# Reading a minibinder interface, mutation by mutation

The target is a bacterial protein containing an Activator of Hsp90 ATPase homologue 1/2-like C-terminal domain.

Target sequence: MNPRSTIHTQFVIEREFPASPARTFRAWSNPEAKRRWFVCHDDMANTGYELDFRPGGNELNRVVTPAGTVHLFQARFFDVVPEQRIVYAYDMHVDERHLSISLATVEFEAGGAGTRMRFTEQVVFLDGYQDREERIRGTELGLDRLALLLHEPAAAH

Starting binder, 67 residues: MKYKVTVTFLIDNTLYRIVRKGNPDYKDGRLGLSKEEVKKIEEEAKSKSKDGKYEFINYSRREEIPE

Backbone model:
Amino acid sequence: MNPRSTIHTQFVIEREFPASPARTFRAWSNPEAKRRWFVCHDDMANTGYELDFRPGGNELNRVVTPAGTVHLFQARFFDVVPEQRIVYAYDMHVDERHLSISLATVEFEAGGAGTRMRFTEQVVFLDGYQDREERIRGTELGLDRLALLLHEPAAAH
Amino acid sequence: MKYKVTVTFLIDNTLYRIVRKGNPDYKDGRLGLSKEEVKKIEEEAKSKSKDGKYEFINYSRREEIPE
């Protein structure tokens, strides 16, 4: 039994990539590119990935662990300014358990020889789930994969 | 508020991460690190390489939990 509760928090992660703002933004906006860095392949089987990258569009990522546990990410985009800003809301389920609901804001600007990206998330954790550090760590791991993707030659997208 | 700054290199096919405290008031340099700190970090990365080669991958800055 998970007692009913809500816990609100937020975090900000900032990254500098040696890729242009256009290329960095395309890693979020292009379904083939986003799938490569956002979808986990190790120890998990992807059973569905969809990206409709536009205001009012949706993103879905469904993966199954070796233990048969289903992780479901579902998002809706609310605001898109090309090469500058993305705002979307998403939730997370693990099997039937609704873990959290988030608002995410991604901002891009030219910086140094590349791009400065700021990822801001406000999250409500539901019914006893409250592992903020785990959420941050998972986000950082995904952004590490983004960094590796952007390290490849641009034609590989 | 404190910032954790992580600089990631690819050295000998392995990701190597160097962590520092960032200053939120710095606007030049790398996400709150001074030019001198960046230079020291690059020297550390070079020293970990067997042939002195290293590839810069990414700078990451995260706010530590406030309050």
């Amino acid at each position: 039994m998970n007692p009913r509760s809500t816990i609100h928090t937020q975090f900000v992660i900032e990254r500098e990539f040696p890729a242009s703002p256009a290329r960095t933004f395309r890693a979020w906006s292009n379904p083939e590119a986003k799938r490569r860095w956002f979808v986990c392949h190790d120890d998990m089987a992807n059973t569905g990935y969809e990206l409709d990258f536009r205001p009012g569009g949706n993103e879905l990522n469904r993966v199954v662990t070796p233990a048969g546990t289903v992780h479901l990410f579902q998002a809706r985009f609310f605001d898109v300014v090309p090469e500058q800003r993305i705002v979307y809301a998403y939730d997370m389920h693990v099997d039937e358990r609704h873990l959290s609901i988030s608002l995410a804001t991604v901002e891009f600007e030219a910086g140094g020889a590349g791009t400065r990206m700021r990822f801001t998330e406000q999250v409500v954790f539901l019914d006893g789930y409250q592992d903020r550090e785990e959420r941050i760590r998972g986000t950082e791991l995904g952004l590490d994969r983004l960094a590796l993707l952007l390290h490849e030659p641009a034609a590989a997208h | 508020m404190k910032y954790k700054v992580t600089v990631t290199f690819l050295i000998d096919n392995t990701l190597y991460r160097i962590v520092r405290k960032g200053n939120p008031d710095y606007k030049d340099g790398r996400l709150g690190l001074s030019k001198e700190e960046v230079k020291k970090i690059e020297e550390e990365a070079k020293s970990k390489s067997k042939d002195g080669k290293y590839e810069f991958i990414n700078y990451s800055r995260r706010e530590e939990i406030p309050e």

The site combines a target strand, including Val12 through Phe17, with a helical face running from Arg132 to His151. The binder's third strand pairs with the target strand through backbone hydrogen bonds, from binder Tyr59 to Glu16 and from binder Arg61 to Glu14. All structures and outcomes here come from computation, and none has been checked by experiment.

Each variant is built on the running best and compared with it, beginning with the starting design.

## 1. Asparagine 58 to lysine

Binder Asn58, in the third strand, hydrogen-bonds to target Arg15 and the Glu16 backbone, and rests against Phe17 and Ala147.

According to the structural model, lysine decreases binding. No reliable pose emerges, but a long, positive side chain plausibly fits poorly beside Arg15.

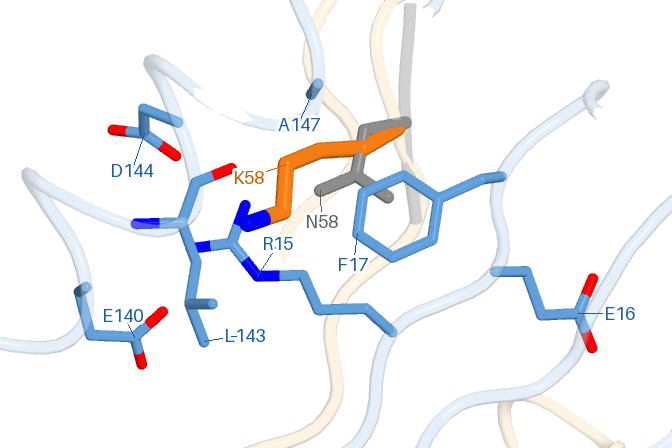
Asparagine 58 to lysine, laid onto the earlier pose near target Arg15, Glu16, Phe17 and Ala147, with the old side chain gray, the new one orange and target residues blue. Only one of the repeated predictions is pictured each time, with dashes for its possible hydrogen bonds; only those that persist from model to model count as bonds in the text.

## 2. Arginine 61 to glutamate, glutamate 63 to glutamine

Binder Arg61 adds a salt bridge to its backbone pairing with target Glu14. Binder Glu63, in the following loop, grazes target Val12.

The variant gives a predicted affinity loss, and its placement is uncertain. Repulsion between Glu61 and target Glu14 is a reasonable suspect, though the two mutations cannot be separated.

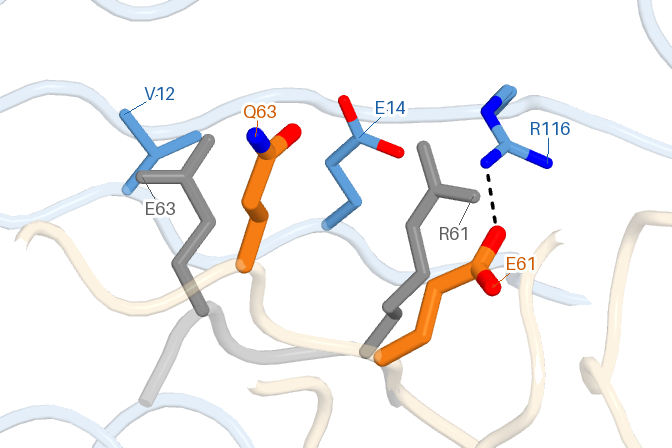
Arginine 61 to glutamate and glutamate 63 to glutamine, with target Val12, Glu14 and Arg116.

## 3. Arginine 17 to glutamine, serine 60 to aspartate

Binder Arg17, in the second strand, forms a salt bridge with target Asp144. Binder Ser60 hydrogen-bonds to target Arg15 and Glu140.

Incorporating both mutations is expected to reduce affinity. The model settles on no dependable pose. Removing the salt bridge or placing an acid near Glu140 could each be responsible.

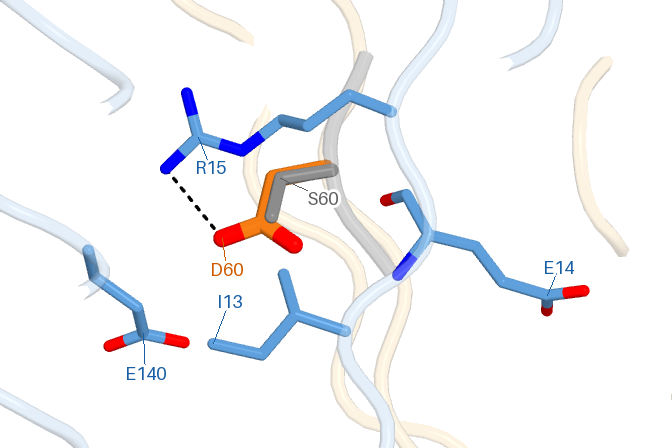
Serine 60 to aspartate, with target Arg15 and Glu140.

## 4. Asparagine 58 to tyrosine, arginine 61 to histidine

Binder Asn58 sits among target Arg15, Phe17 and Ala147, while binder Arg61 pairs with target Glu14.

In the model, these mutations decrease binding, again without a trustworthy pose. Tyrosine may be too bulky, and mostly neutral histidine is a poor salt-bridge partner.

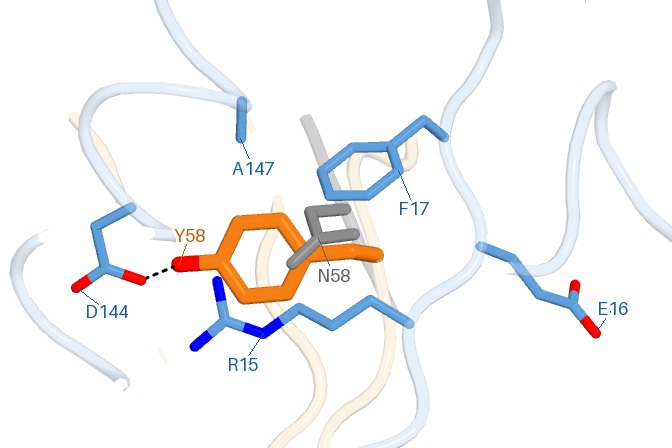
Asparagine 58 to tyrosine, with target Arg15, Phe17 and Ala147.

## 5. Glutamate 55 to aspartate, isoleucine 65 to threonine

Binder Glu55, in the third strand, touches and hydrogen-bonds to target His151. Binder Ile65, in the terminal loop, brushes target Arg132.

The result is a predicted affinity gain, and this variant becomes the running best. Asp55 touches His151 without the hydrogen bond, while Thr65 gains one to target Glu133. Binder Arg62 also loses an unfavorable approach to target Arg132. A small polar residue may suit this charged patch, but neither mutation can take sole credit.

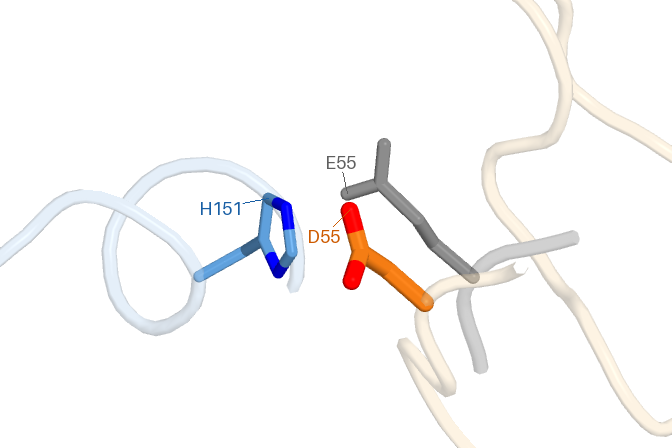
Glutamate 55 to aspartate, with target His151.

## 6. Phenylalanine 56 to leucine

Binder Phe56, in the third strand, lies against target Pro18.

Incorporating leucine is predicted to boost affinity greatly, so it is carried forward. Leu56 still meets Pro18, binder Asp55 now hydrogen-bonds to His151, and binder Ile57 reaches Leu148, although Ser60 loses its bond to target Glu140. The smaller side chain may let the strand settle closer to the helix.

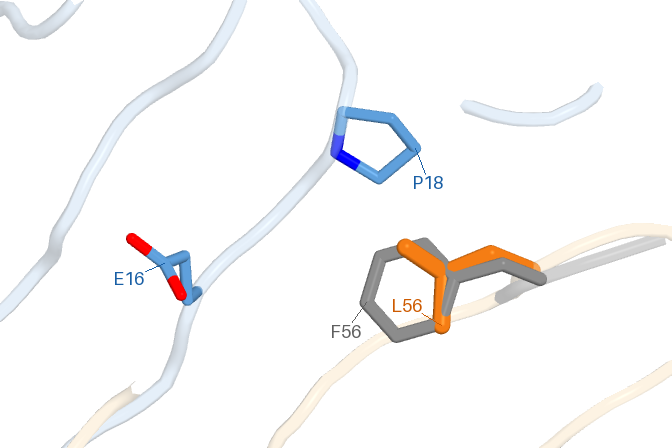
Phenylalanine 56 to leucine, with target Glu16 and Pro18.

## 7. Leucine 15 to methionine, leucine 56 to phenylalanine

Binder Leu15, in the second strand, lightly touches target Leu148, and binder Leu56 contacts target Pro18.

According to the model, the pair sharply decreases binding. Met15 packs against Leu148, but binder Ile57 loses that contact, and binder Leu31 loses target Arg116. Given variant 6, restoring phenylalanine probably contributes. Methionine's own effect is unresolved.

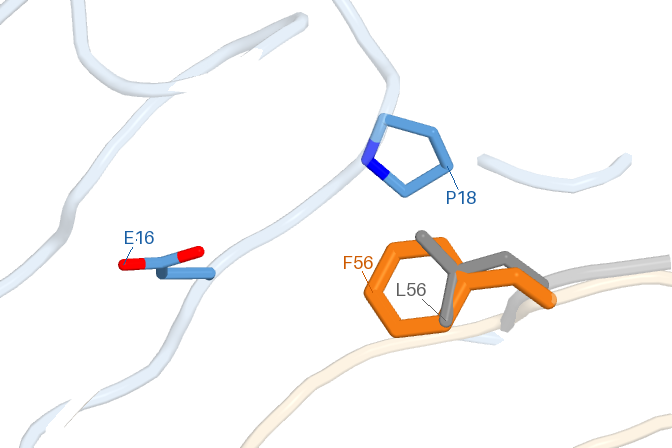
Leucine 56 to phenylalanine, with target Glu16 and Pro18.

## 8. Leucine 10 to glutamine

Binder Leu10, in the first strand, makes only glancing contact with target His151.

The variant shows a predicted affinity loss. Gln10 grazes His151 in much the same way, so the contacts offer no explanation.

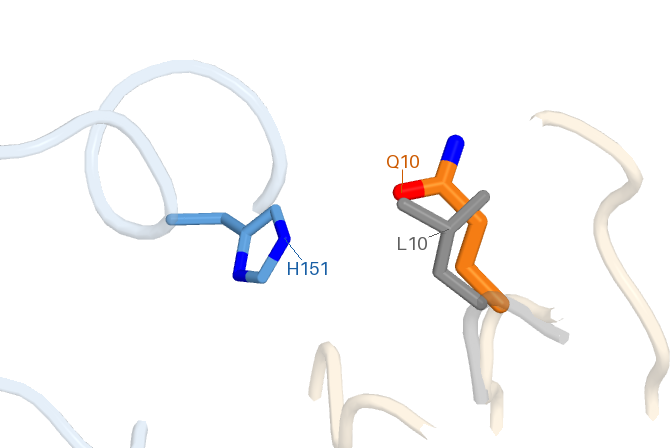
Leucine 10 to glutamine, with target His151.

## 9. Glutamate 63 to alanine

Binder Glu63 sits just beyond the third strand, scarcely touching target Val12.

Incorporating alanine is expected to boost affinity, and this becomes the running best. Ala63 packs against Val12 and forms a backbone hydrogen bond with it, while binder Thr65 gains contact with target Phe11 and Val12. Removing an acid near target Glu14 may allow the strand pairing to extend.

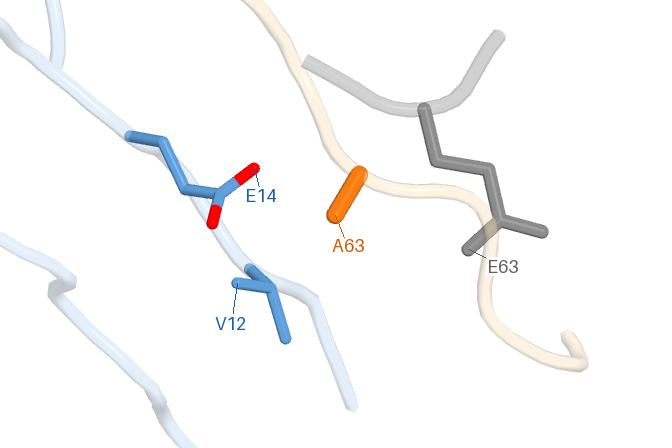
Glutamate 63 to alanine, with target Val12 and Glu14.

## 10. Arginine 61 to histidine

Binder Arg61 holds target Glu14 through backbone pairing, packing and a salt bridge.

In the structural model, histidine greatly decreases binding. His61 keeps the pairing and packing, but an ordinary hydrogen bond replaces the salt bridge. This suggests that the positive charge matters, consistent with variants 2 and 4.

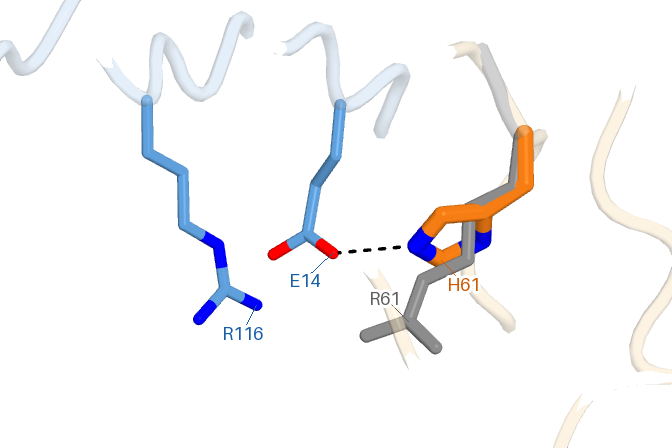
Arginine 61 to histidine, with target Glu14 and Arg116.

## 11. Leucine 31 to tryptophan

Binder Leu31 reaches from a loop to target Glu14, Arg15, Glu16 and Arg116.

The outcome is a large predicted affinity loss. Trp31 keeps those partners and adds a hydrogen bond to Glu16. Elsewhere, however, binder Ile57 loses Leu148, Tyr59 loses its packing against Glu16, and Arg62 loses a salt bridge to Glu140 while approaching Arg132. The bulky ring probably displaces the third strand.

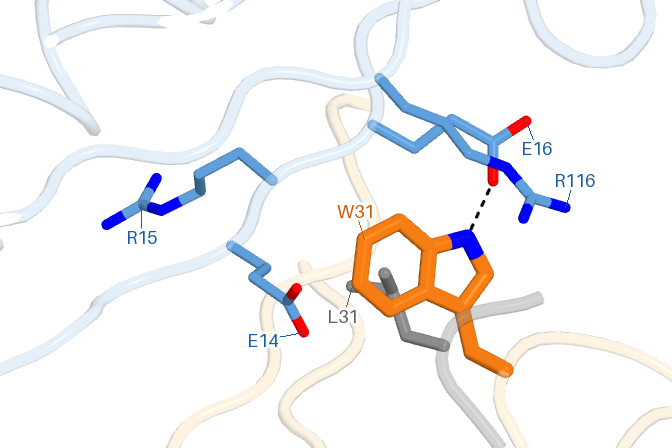
Leucine 31 to tryptophan, with target Glu14, Arg15, Glu16 and Arg116.

## 12. Methionine 1 to glutamine, tyrosine 59 to tryptophan

Binder Met1 has no lasting target contact. Binder Tyr59 lies against target Glu16 and pairs with its backbone.

Incorporating both is predicted to reduce affinity substantially. Gln1 stays out of the interface, and Trp59 keeps tyrosine's contacts, but binder Leu31 loses target Arg15 and Arg116, and Ala63 loses its backbone bond to Val12. Crowding by tryptophan is plausible, though this variant does not isolate it.

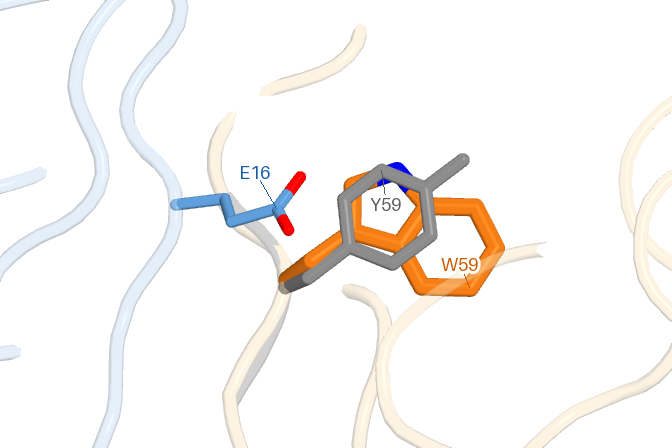
Tyrosine 59 to tryptophan, with target Glu16.

## 13. Tyrosine 59 to glycine

Binder Tyr59 meets target Glu16 through both backbone pairing and packing.

According to the model, glycine sharply decreases binding. The backbone bond survives, but the packing disappears, and binder Leu31 and Ile57 also lose contacts. Tyrosine may brace its neighbors, whereas flexible glycine supports a strand poorly.

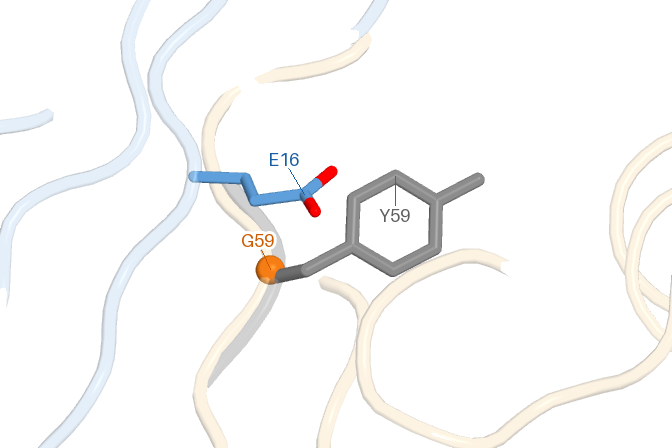
Tyrosine 59 to glycine, with target Glu16.

## 14. Leucine 56 to methionine

In the running best, binder Leu56 only brushes target Pro18 and His151.

This variant gives a large predicted affinity loss. Met56 grazes Pro18 alone, and binder Leu31 loses target Glu16. These small changes hardly explain so large an effect. Leucine's compact, branched shape may position the strand better than either methionine or phenylalanine.

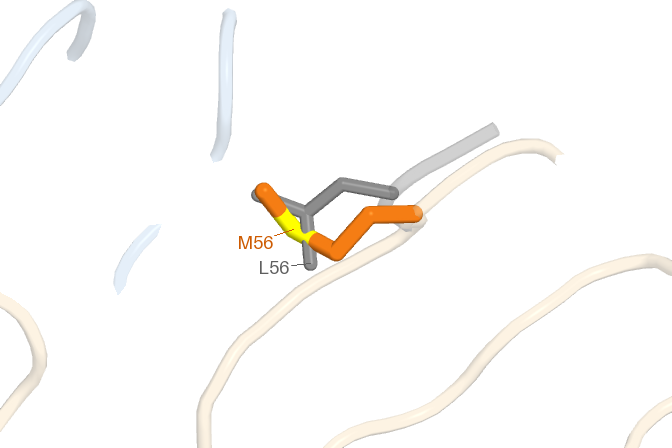
Leucine 56 to methionine, with no target residue near enough to be drawn.

## 15. Arginine 30 to alanine

Binder Arg30, in a loop, rests against target Glu16 and forms a salt bridge with it.

Incorporating alanine is expected to leave affinity about the same, and the running best is retained. Ala30 hardly reaches Glu16, so this salt bridge appears dispensable, perhaps because binder Leu31 and Tyr59 also engage that residue.

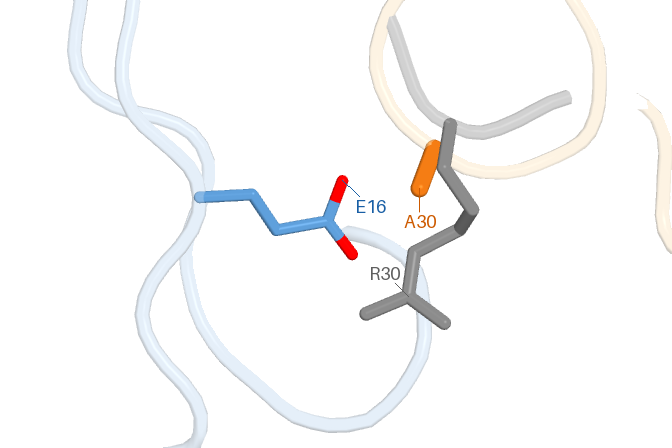
Arginine 30 to alanine, with target Glu16.

## 16. Asparagine 58 to serine

Binder Asn58 hydrogen-bonds to target Arg15 and contacts Phe17 and Ala147.

In the model, serine greatly decreases binding. Ser58 keeps Arg15 and Phe17 but loses Ala147, and binder Ala63 comes away from target Val12. Alongside the lysine and tyrosine variants, this suggests a space closely matched to asparagine's size.

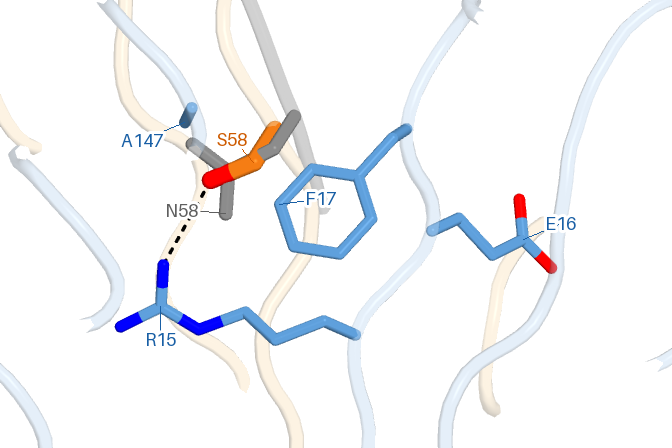
Asparagine 58 to serine, with target Arg15, Phe17 and Ala147.

## 17. Arginine 62 to tyrosine

Binder Arg62, in the third strand, forms salt bridges with target Glu133 and Glu140 and lies against Ile136.

The variant shows a predicted affinity loss. Tyr62 keeps Ile136 and hydrogen-bonds to Arg132, but both salt bridges vanish, and binder Thr65 loses target Phe11 and Val12. One hydrogen bond probably cannot replace a charge shared between two acids.

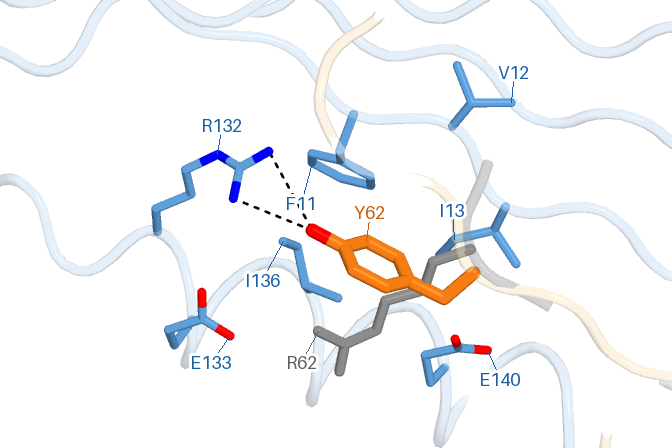
Arginine 62 to tyrosine, with target Arg132, Glu133, Ile136 and Glu140.

## The resulting design

The overall best is variant 9, which carries glutamate 55 to aspartate, phenylalanine 56 to leucine, glutamate 63 to alanine and isoleucine 65 to threonine. It is predicted to bind far better than the starting design, and its interface is modelled with confidence.

Final sequence: MKYKVTVTFLIDNTLYRIVRKGNPDYKDGRLGLSKEEVKKIEEEAKSKSKDGKYDLINYSRRAETPE

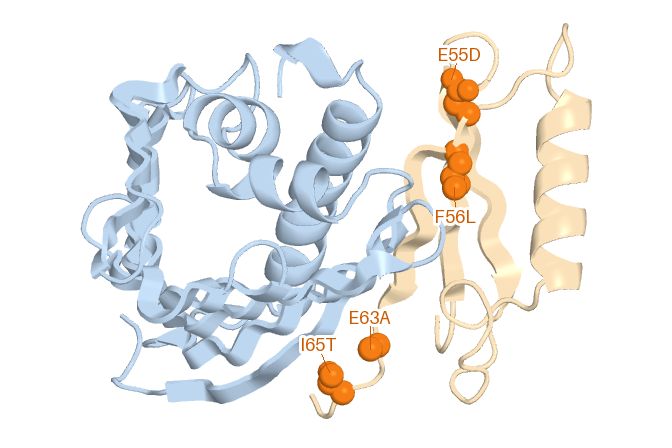
The final complex, with the target pale blue, the binder pale orange and side chains that differ from the start shown as orange spheres.

## What this target wants

The predictions favor extended backbone pairing, with binder Tyr59, Arg61 and Ala63 opposite target Glu16, Glu14 and Val12. They also favor arginine at binder positions 61 and 62, the first facing Glu14 and the second bridging Glu133 and Glu140. The charge at position 30 appears optional.

Elsewhere, the favored binder side chains are closely sized: asparagine at 58, between target Arg15, Phe17 and Ala147; tyrosine at 59; and leucine at 31 and 56. Binder Ile57 supplies nonpolar packing against Ala147 and Leu148, and Ser60 hydrogen-bonds to Arg15, though neither was changed alone. Binder Asp55 and Thr65, favored as a pair, make polar contacts at the two ends, with target His151 and with Gln10 and Arg132 respectively.

The models discourage removing the charge at binder position 61 or 62, adding bulk at 31, resizing 58, losing the ring at 59, retaining glutamate at 63, and replacing leucine with glutamine at 10 or with phenylalanine or methionine at 56. A new local contact is a poor guide when the rest of the strand loses its own.